The target is a DUF4307 domain-containing protein from Arthrobacter, possibly just one domain of it. Its binding site is built mostly of strands, with a few loop residues.

Target sequence: MVATGVFSIFAGTPEVSSKDVGFSIDGPAVARVDYEVTKDPGATAQCAVQVLNQSYAIVGWTVVTIPPTNSQSVDGGTSSHSTTVRTESQGVSGGINACWILEES

Starting minibinder, 66 residues: PTLYNLEVYADGVYRGVGAIFDDEPETELPIKPVSSSDVTVRVVSDDLPVEVSLERPNRARVRRLN

The predicted pose of the binder on its target:
């Protein structure tokens, strides 16, 4: 067995991942969430973007579609996004709840 | 619009949360992957009639029943 991590290079199994970059709470009714999404450049994904209040309750929620990207110009399938989320009340943090891959014919 | 919080359960196990605005006919929400089709959704703050379907092991589609 090759010493360099056969288990660490399982081919064809990464779904999609995200990384919270930051957020901005622009008032009691709106926030902005900044994040990166890493996926196969030709894949389409969706991400649930959420804003929480001090009690960890969801006060903002939107599902965005991450389209295929130009595979020649992206950083290994990573793309940067910024999403404005309308909130029902004052938020204190924003981030990505989860992302998933859409398979379409 | 009013935002409804949703809780998703599979086989009685809590899998995730989401929300739907009252002017949307349906939404999708992520769940921890499940290998069976026994998924239910509970509206946290109100009795909103909904139908849930599982398109993928890690994703639920929730549609409002009018």

At the start, binder Leu3 rests against target Val59, Gly60 and Glu88, while binder Ala19, Pro30 and Arg59 together cover target Trp61, Ala98 and Trp100. All structures and binding effects here come from computation rather than experiment. Every mutation is in the binder, and each mutant is made from, and compared with, the best design so far, called the template.

## N5E and F21V

Binder Asn5 grazes target Ile58, and binder Phe21 grazes target Trp61, Arg86 and Glu88. With N5E and F21V, does the binder still hold on as well?

No, it is predicted to hold on far less well. No reliable pose emerges to explain why, and neither mutation can be blamed alone. The starting design remains the template.

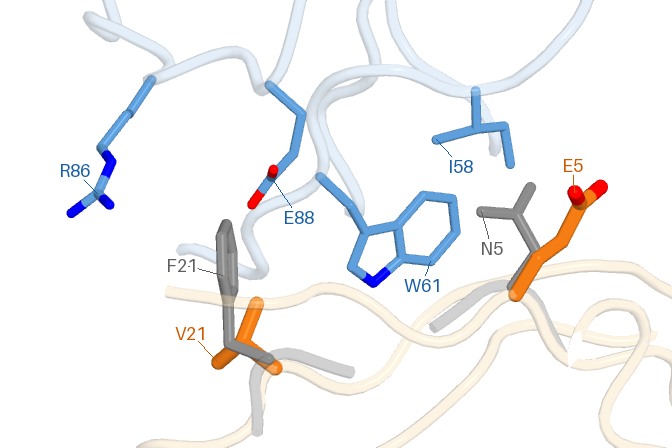
N5E and F21V are laid onto the template's pose, with old side chains gray, new ones orange, and target Ile58, Trp61, Arg86 and Glu88 blue. In every panel, a dashed line is a polar contact in that particular model; the text follows the consensus of the predictions, so the two can differ.

## A19G and N58V

Ala19, in the binder's second strand, lies against target Trp61, while binder loop residue Asn58 brushes target Trp100. How would you describe the impact of A19G with N58V?

Negligible, the prediction suggests, so the template stays. Gly19 hardly reaches Trp61, and Val58 has no stable contact. New contacts may compensate: binder Leu3 meets Trp61, and binder Glu28 hydrogen-bonds to target Gln46.

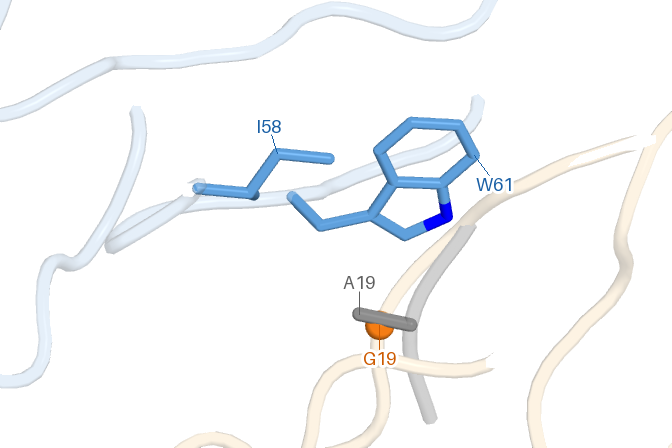
A19G is shown beside target Ile58 and Trp61.

## L29S

Leu29, in the binder's third strand, only skims target Trp61. Which label fits L29S: beneficial, detrimental or neutral?

Beneficial, as modelled, and this mutant becomes the template. Ser29 makes no lasting contact with the target, so the contacts do not explain the gain.

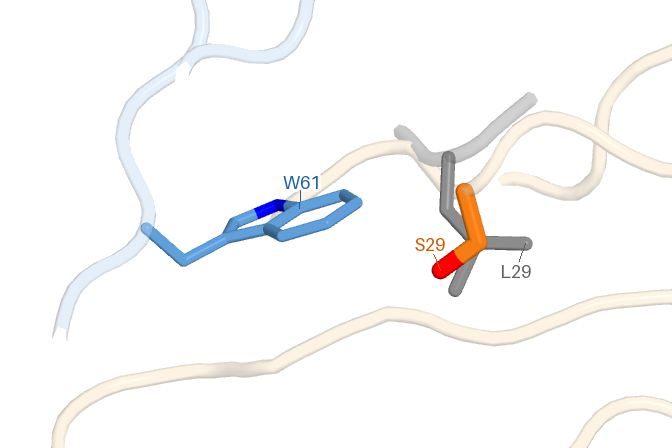
L29S is shown near target Trp61.

## V17R and R59M

Val17, in the binder's second strand, sits against target Ile58, and Arg59, in its sixth, against target Trp100. Do V17R and R59M leave affinity unchanged?

No, predicted affinity rises greatly, and both enter the template. Arg17 keeps the Ile58 contact and hydrogen-bonds to the backbone of target Tyr56, while Met59 stays on Trp100. Binder Asn5 and Ala19 gain packing against Ile58, and binder Glu28 against target Val63. Arginine's long stem and polar tip may allow both packing and bonding, and methionine plausibly suits an aromatic ring, but their contributions cannot be separated.

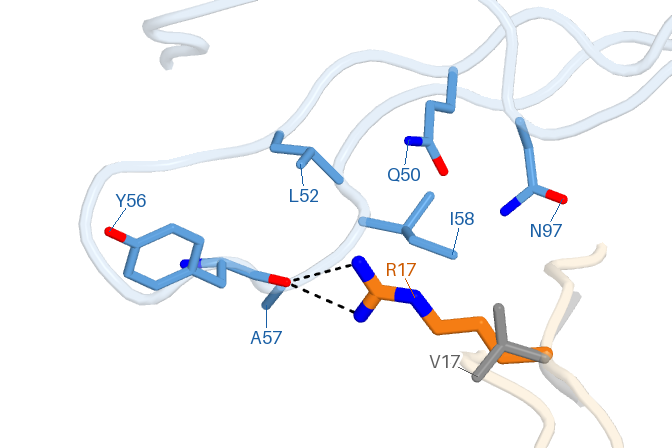
V17R is shown among target residues including Tyr56, Ala57 and Ile58.

## R17F and A19L

Binder Arg17 engages target Tyr56 and Ile58, and nearby binder Ala19 contacts target Ile58 and Trp61. After R17F and A19L, does the binder bind more or less avidly?

Far less avidly, by prediction, and the template stands. Both new side chains touch Ile58 and Trp61, but the pose shifts. The Tyr56 hydrogen bond disappears, as do those from binder Asn5 to Ile58 and binder Thr27 to Trp61, while binder Pro57 and Asn58 reach the target's C-terminal stretch. Phenylalanine's lack of a hydrogen-bond donor and leucine's bulk may both matter.

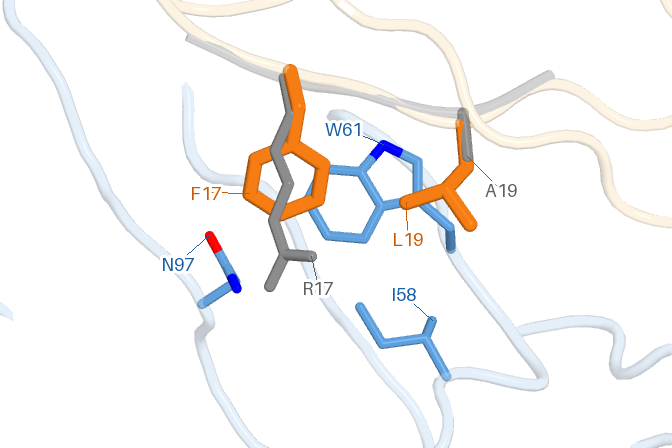
R17F and A19L appear near target Ile58, Trp61 and Asn97, with the template laid onto the mutant's pose.

## E28I

Glu28, in the binder's third strand, leans on target Val63 and Trp100, and its backbone hydrogen-bonds to target Trp61. Does the E28I mutant hold on as well as before?

Yes, about as well in the model, and the template is unchanged. Ile28 loses Val63 but keeps Trp100 and the backbone bond, suggesting that a negative charge is dispensable here.

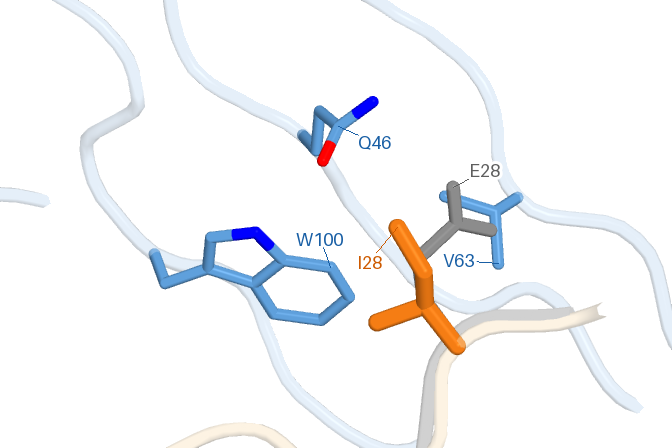
E28I is shown with target Gln46, Val63 and Trp100.

## L3R and R17I

Leu3, in the binder's first strand, nestles against target Ile58, Val59, Gly60 and Glu88, with a backbone hydrogen bond to the last. Binder Arg17 contacts target Tyr56 and Ile58. What impact do L3R and R17I have on binding?

A strongly negative one is predicted, with no trustworthy pose, so neither is kept. Arg3 would bring charge to a largely nonpolar patch, and isoleucine's side chain cannot hydrogen-bond to Tyr56. Either could be responsible.

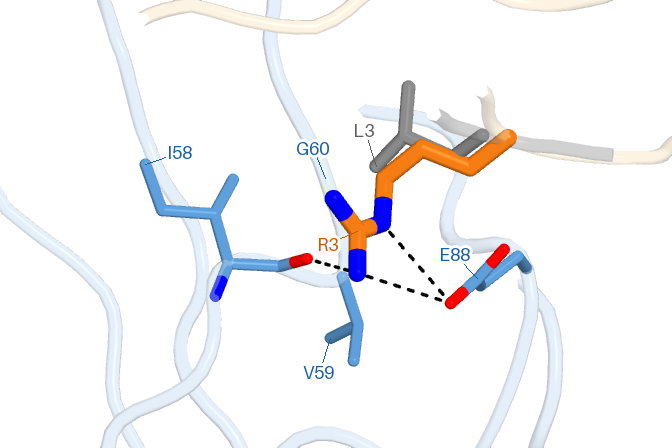
L3R is shown with target Ile58, Val59, Gly60 and Glu88.

## T2K and S29V

Binder loop residue Thr2 lightly touches target Glu88, as binder Ser29 now does target Trp61. Is T2K with S29V beneficial, detrimental or neutral?

Beneficial, by computation, and both join the template. The mutated positions still make only glancing contact. Elsewhere, binder Glu24 gains a salt bridge with target Arg86, binder Ala19 replaces binder Glu28 in making a backbone hydrogen bond to Trp61, and binder Phe21 leaves target Thr87. Lysine may complement the acidic Glu88, and valine favors strands, so the benefit could be indirect and come from either.

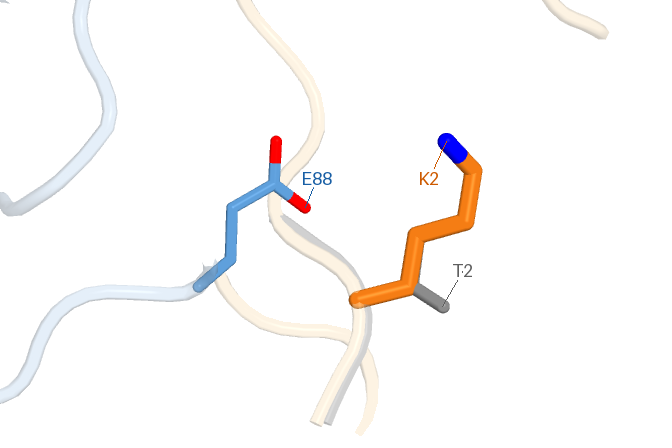
T2K is shown beside target Glu88.

## F21L

Phe21, in the binder's second strand, rests on target Arg86. Does F21L leave affinity intact?

Yes, predicted affinity is essentially intact, and the template keeps Phe21. Leu21 merely brushes target Trp61 and Arg86, so the aromatic ring's packing seems to contribute little.

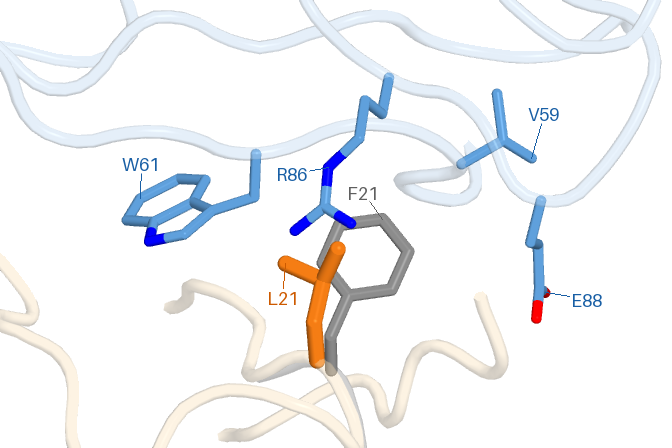
F21L is shown with target Val59, Trp61, Arg86 and Glu88.

## K2T and E28L

Binder Lys2 grazes target Glu88, and binder Glu28 contacts target Val63 and Trp100. After K2T and E28L, is binding more or less avid?

Less avid, the model indicates, and neither is adopted. Local contacts persist and binder Phe21 gains Glu88, but binder Ala19 loses its backbone bond to target Trp61, and binder Glu24 its salt bridge to target Arg86. Both interactions arrived with T2K and S29V, and E28I was tolerated, which hints that Lys2 matters without clearing Leu28.

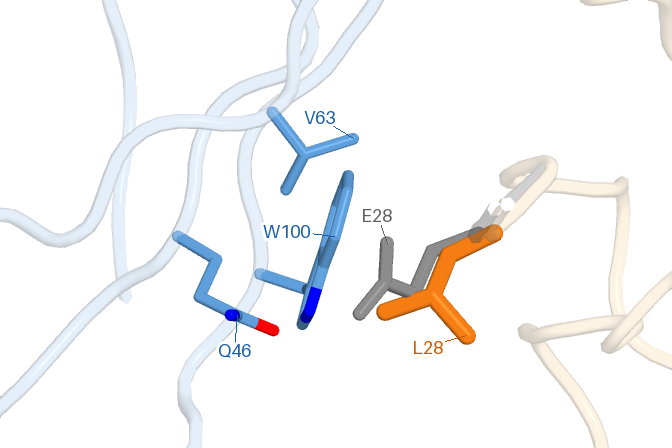
E28L is shown with target Gln46, Val63 and Trp100.

## R56Y

Arg56, in the binder's fifth strand, lies along target Leu102 and hydrogen-bonds to its backbone. Does the R56Y mutant grip the target as well as the template?

No, its predicted grip is weaker, so Arg56 stays. Tyr56 of the binder packs against target Leu102 and Glu103 but lacks the hydrogen bond. Flexible arginine probably reaches that backbone more readily than a rigid ring can.

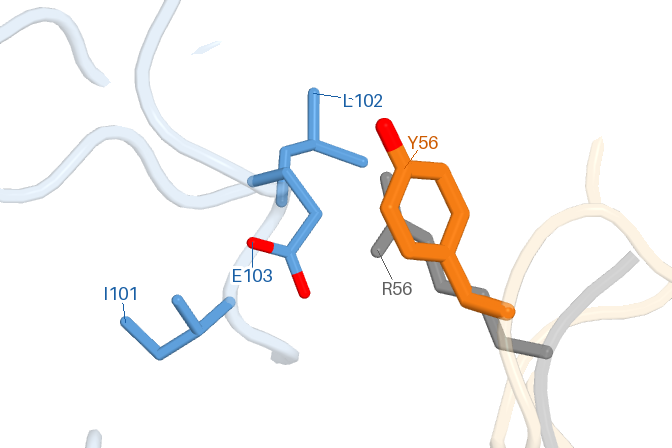
R56Y is shown with target Ile101, Leu102 and Glu103.

## D23Y

Binder loop residue Asp23 forms a salt bridge with target Arg86. How would you describe the effect of D23Y on binding?

Most likely negligible, as computed, and the template keeps Asp23. Tyr23 lies against Arg86, while the salt bridges from binder positions 23 and 24 both vanish. Ring packing may compensate, or these charge pairs may be worth little.

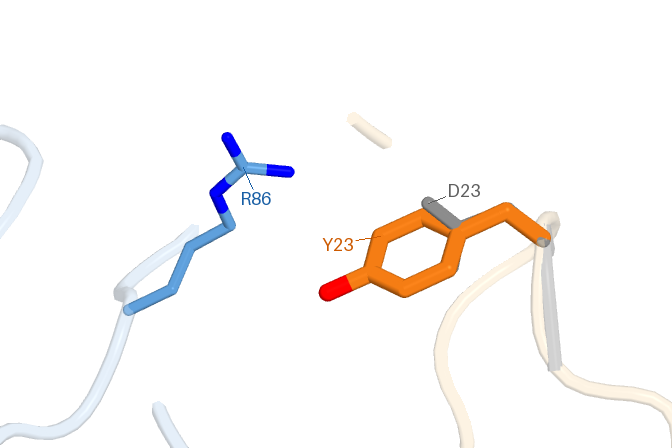
D23Y is shown beside target Arg86.

## A19I

Binder Ala19 fits against target Ile58 and Trp61, with its backbone hydrogen-bonded to Trp61. Would you call A19I beneficial, detrimental or neutral?

Severely detrimental, by prediction, and it is not kept. Ile19 touches both residues but loses the backbone bond. Binder Leu3 parts from target Ile58 and Val59, and binder Phe21 from target Arg86, although binder Arg17 gains a backbone bond to target Asn97. The larger side chain probably prevents the strand from approaching closely.

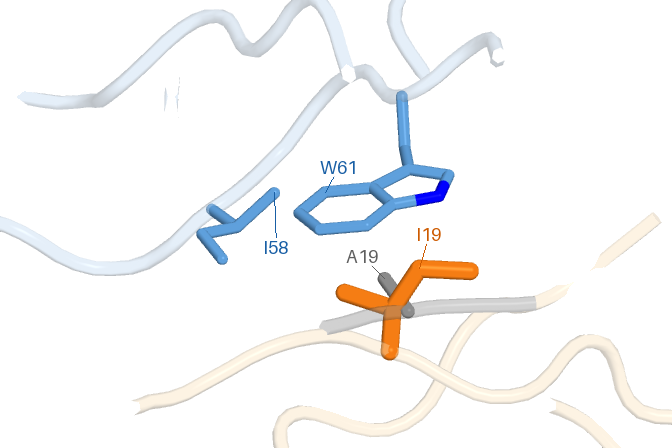
A19I is shown with target Ile58 and Trp61.

## A19R and E28S

Binder Ala19 meets target Ile58 and Trp61, while binder Glu28 meets target Val63 and Trp100. Is affinity intact after A19R and E28S?

No, computed affinity drops sharply, and the template stands. Arg19 retains the packing but not the backbone bond to Trp61, and Ser28 trades its packing for a hydrogen bond to target Gln46. Binder Asn5 and Arg17 lose their bonds to the target backbone. Crowding at position 19 would fit the A19I result, though E28S may contribute.

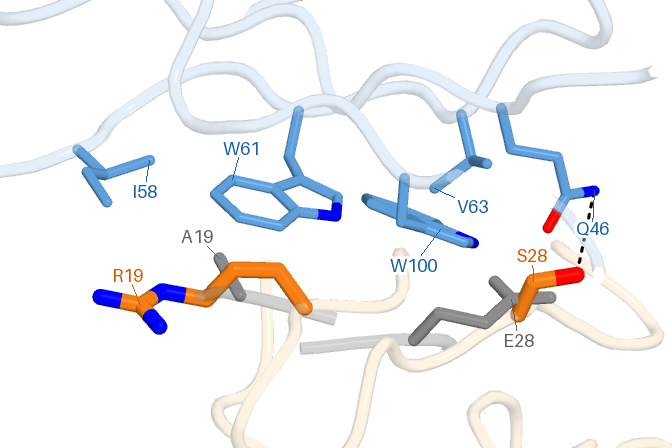
A19R and E28S are shown with target Gln46, Ile58, Trp61, Val63 and Trp100.

## A19L

Binder Ala19 offers a methyl group to the nonpolar side chains of target Ile58 and Trp61. After A19L alone, does the binder bind more or less avidly?

Far less avidly, according to the prediction, so Ala19 stays. Leu19 touches both residues, and some contacts form elsewhere, but the hydrogen bonds from binder positions 5, 17 and 19 to target Ile58, Tyr56 and Trp61, respectively, are lost. Since leucine and isoleucine both fare poorly, size seems to matter more than branching.

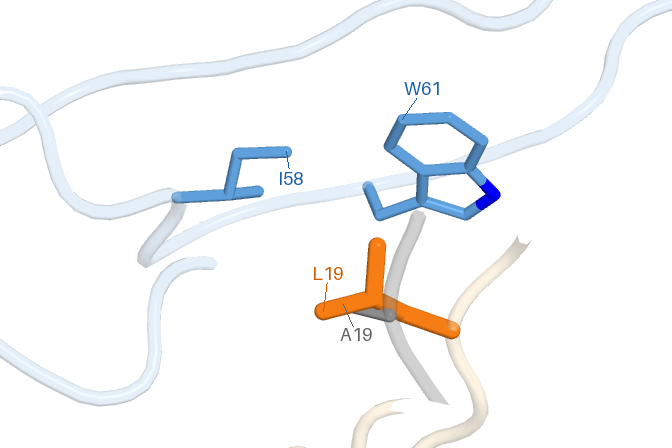
A19L is shown with target Ile58 and Trp61.

## L3Y and F21Y

Binder Leu3 covers target Ile58 through Gly60 and bonds through its backbone to target Glu88, while binder Phe21 contacts target Arg86. With L3Y and F21Y, does the binder hold on as well as before?

No, its modelled hold is much weaker, and neither is kept. Tyr3 hydrogen-bonds to the backbone of target Gly60 and Trp61, and Tyr21 to that of Arg86. However, the Glu88 bond is lost, binder Glu24 loses its bridge to Arg86, and binder Glu28 leaves target Val63. Accommodating the tyrosines may cost more than their hydrogen bonds repay.

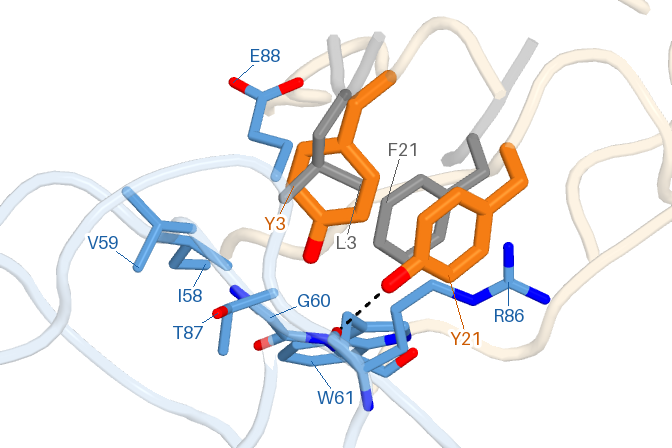
L3Y and F21Y are shown with target residues including Gly60, Trp61, Arg86 and Glu88.

## What this target wants

The best design overall carries T2K, V17R, L29V (by way of serine) and R59M, and is predicted to bind far better than the start.

Final sequence: PKLYNLEVYADGVYRGRGAIFDDEPETEVPIKPVSSSDVTVRVVSDDLPVEVSLERPNMARVRRLN

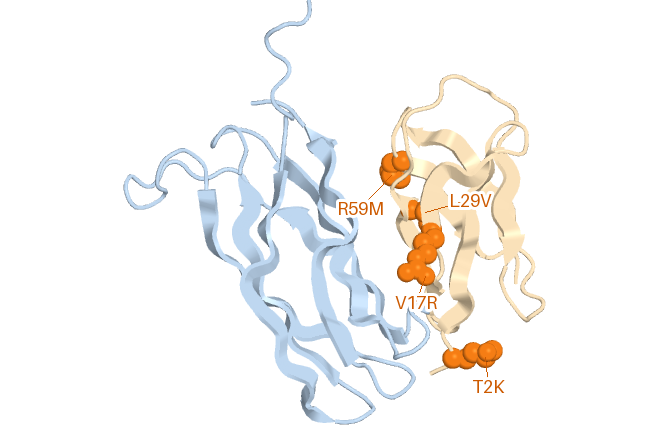
The final complex shows the target in pale blue and the binder in pale orange, with side chains that differ from the start as orange spheres.

The predictions favor a close fit along target Ile58 to Trp61, with leucine at binder position 3 and a small residue, such as alanine, at 19. They also favor side chains that both pack and hydrogen-bond to the target backbone: binder Asn5, Arg17 and Arg56 at target Ile58, Tyr56 and Leu102, respectively. Binder Pro30 and Met59 give target Trp100 nonpolar cover. Of these positions, only 19 and 56 are tested alone, and Pro30 is never varied.

Binder positions 21, 23 and 28 each tolerate a substitution, and Lys2 with Val29 is favored as a pair despite little direct contact. The predictions argue against bulk at position 19 above all, against tyrosine at 56 and, less certainly, against a charged or aromatic residue at 3 or a purely nonpolar one at 17.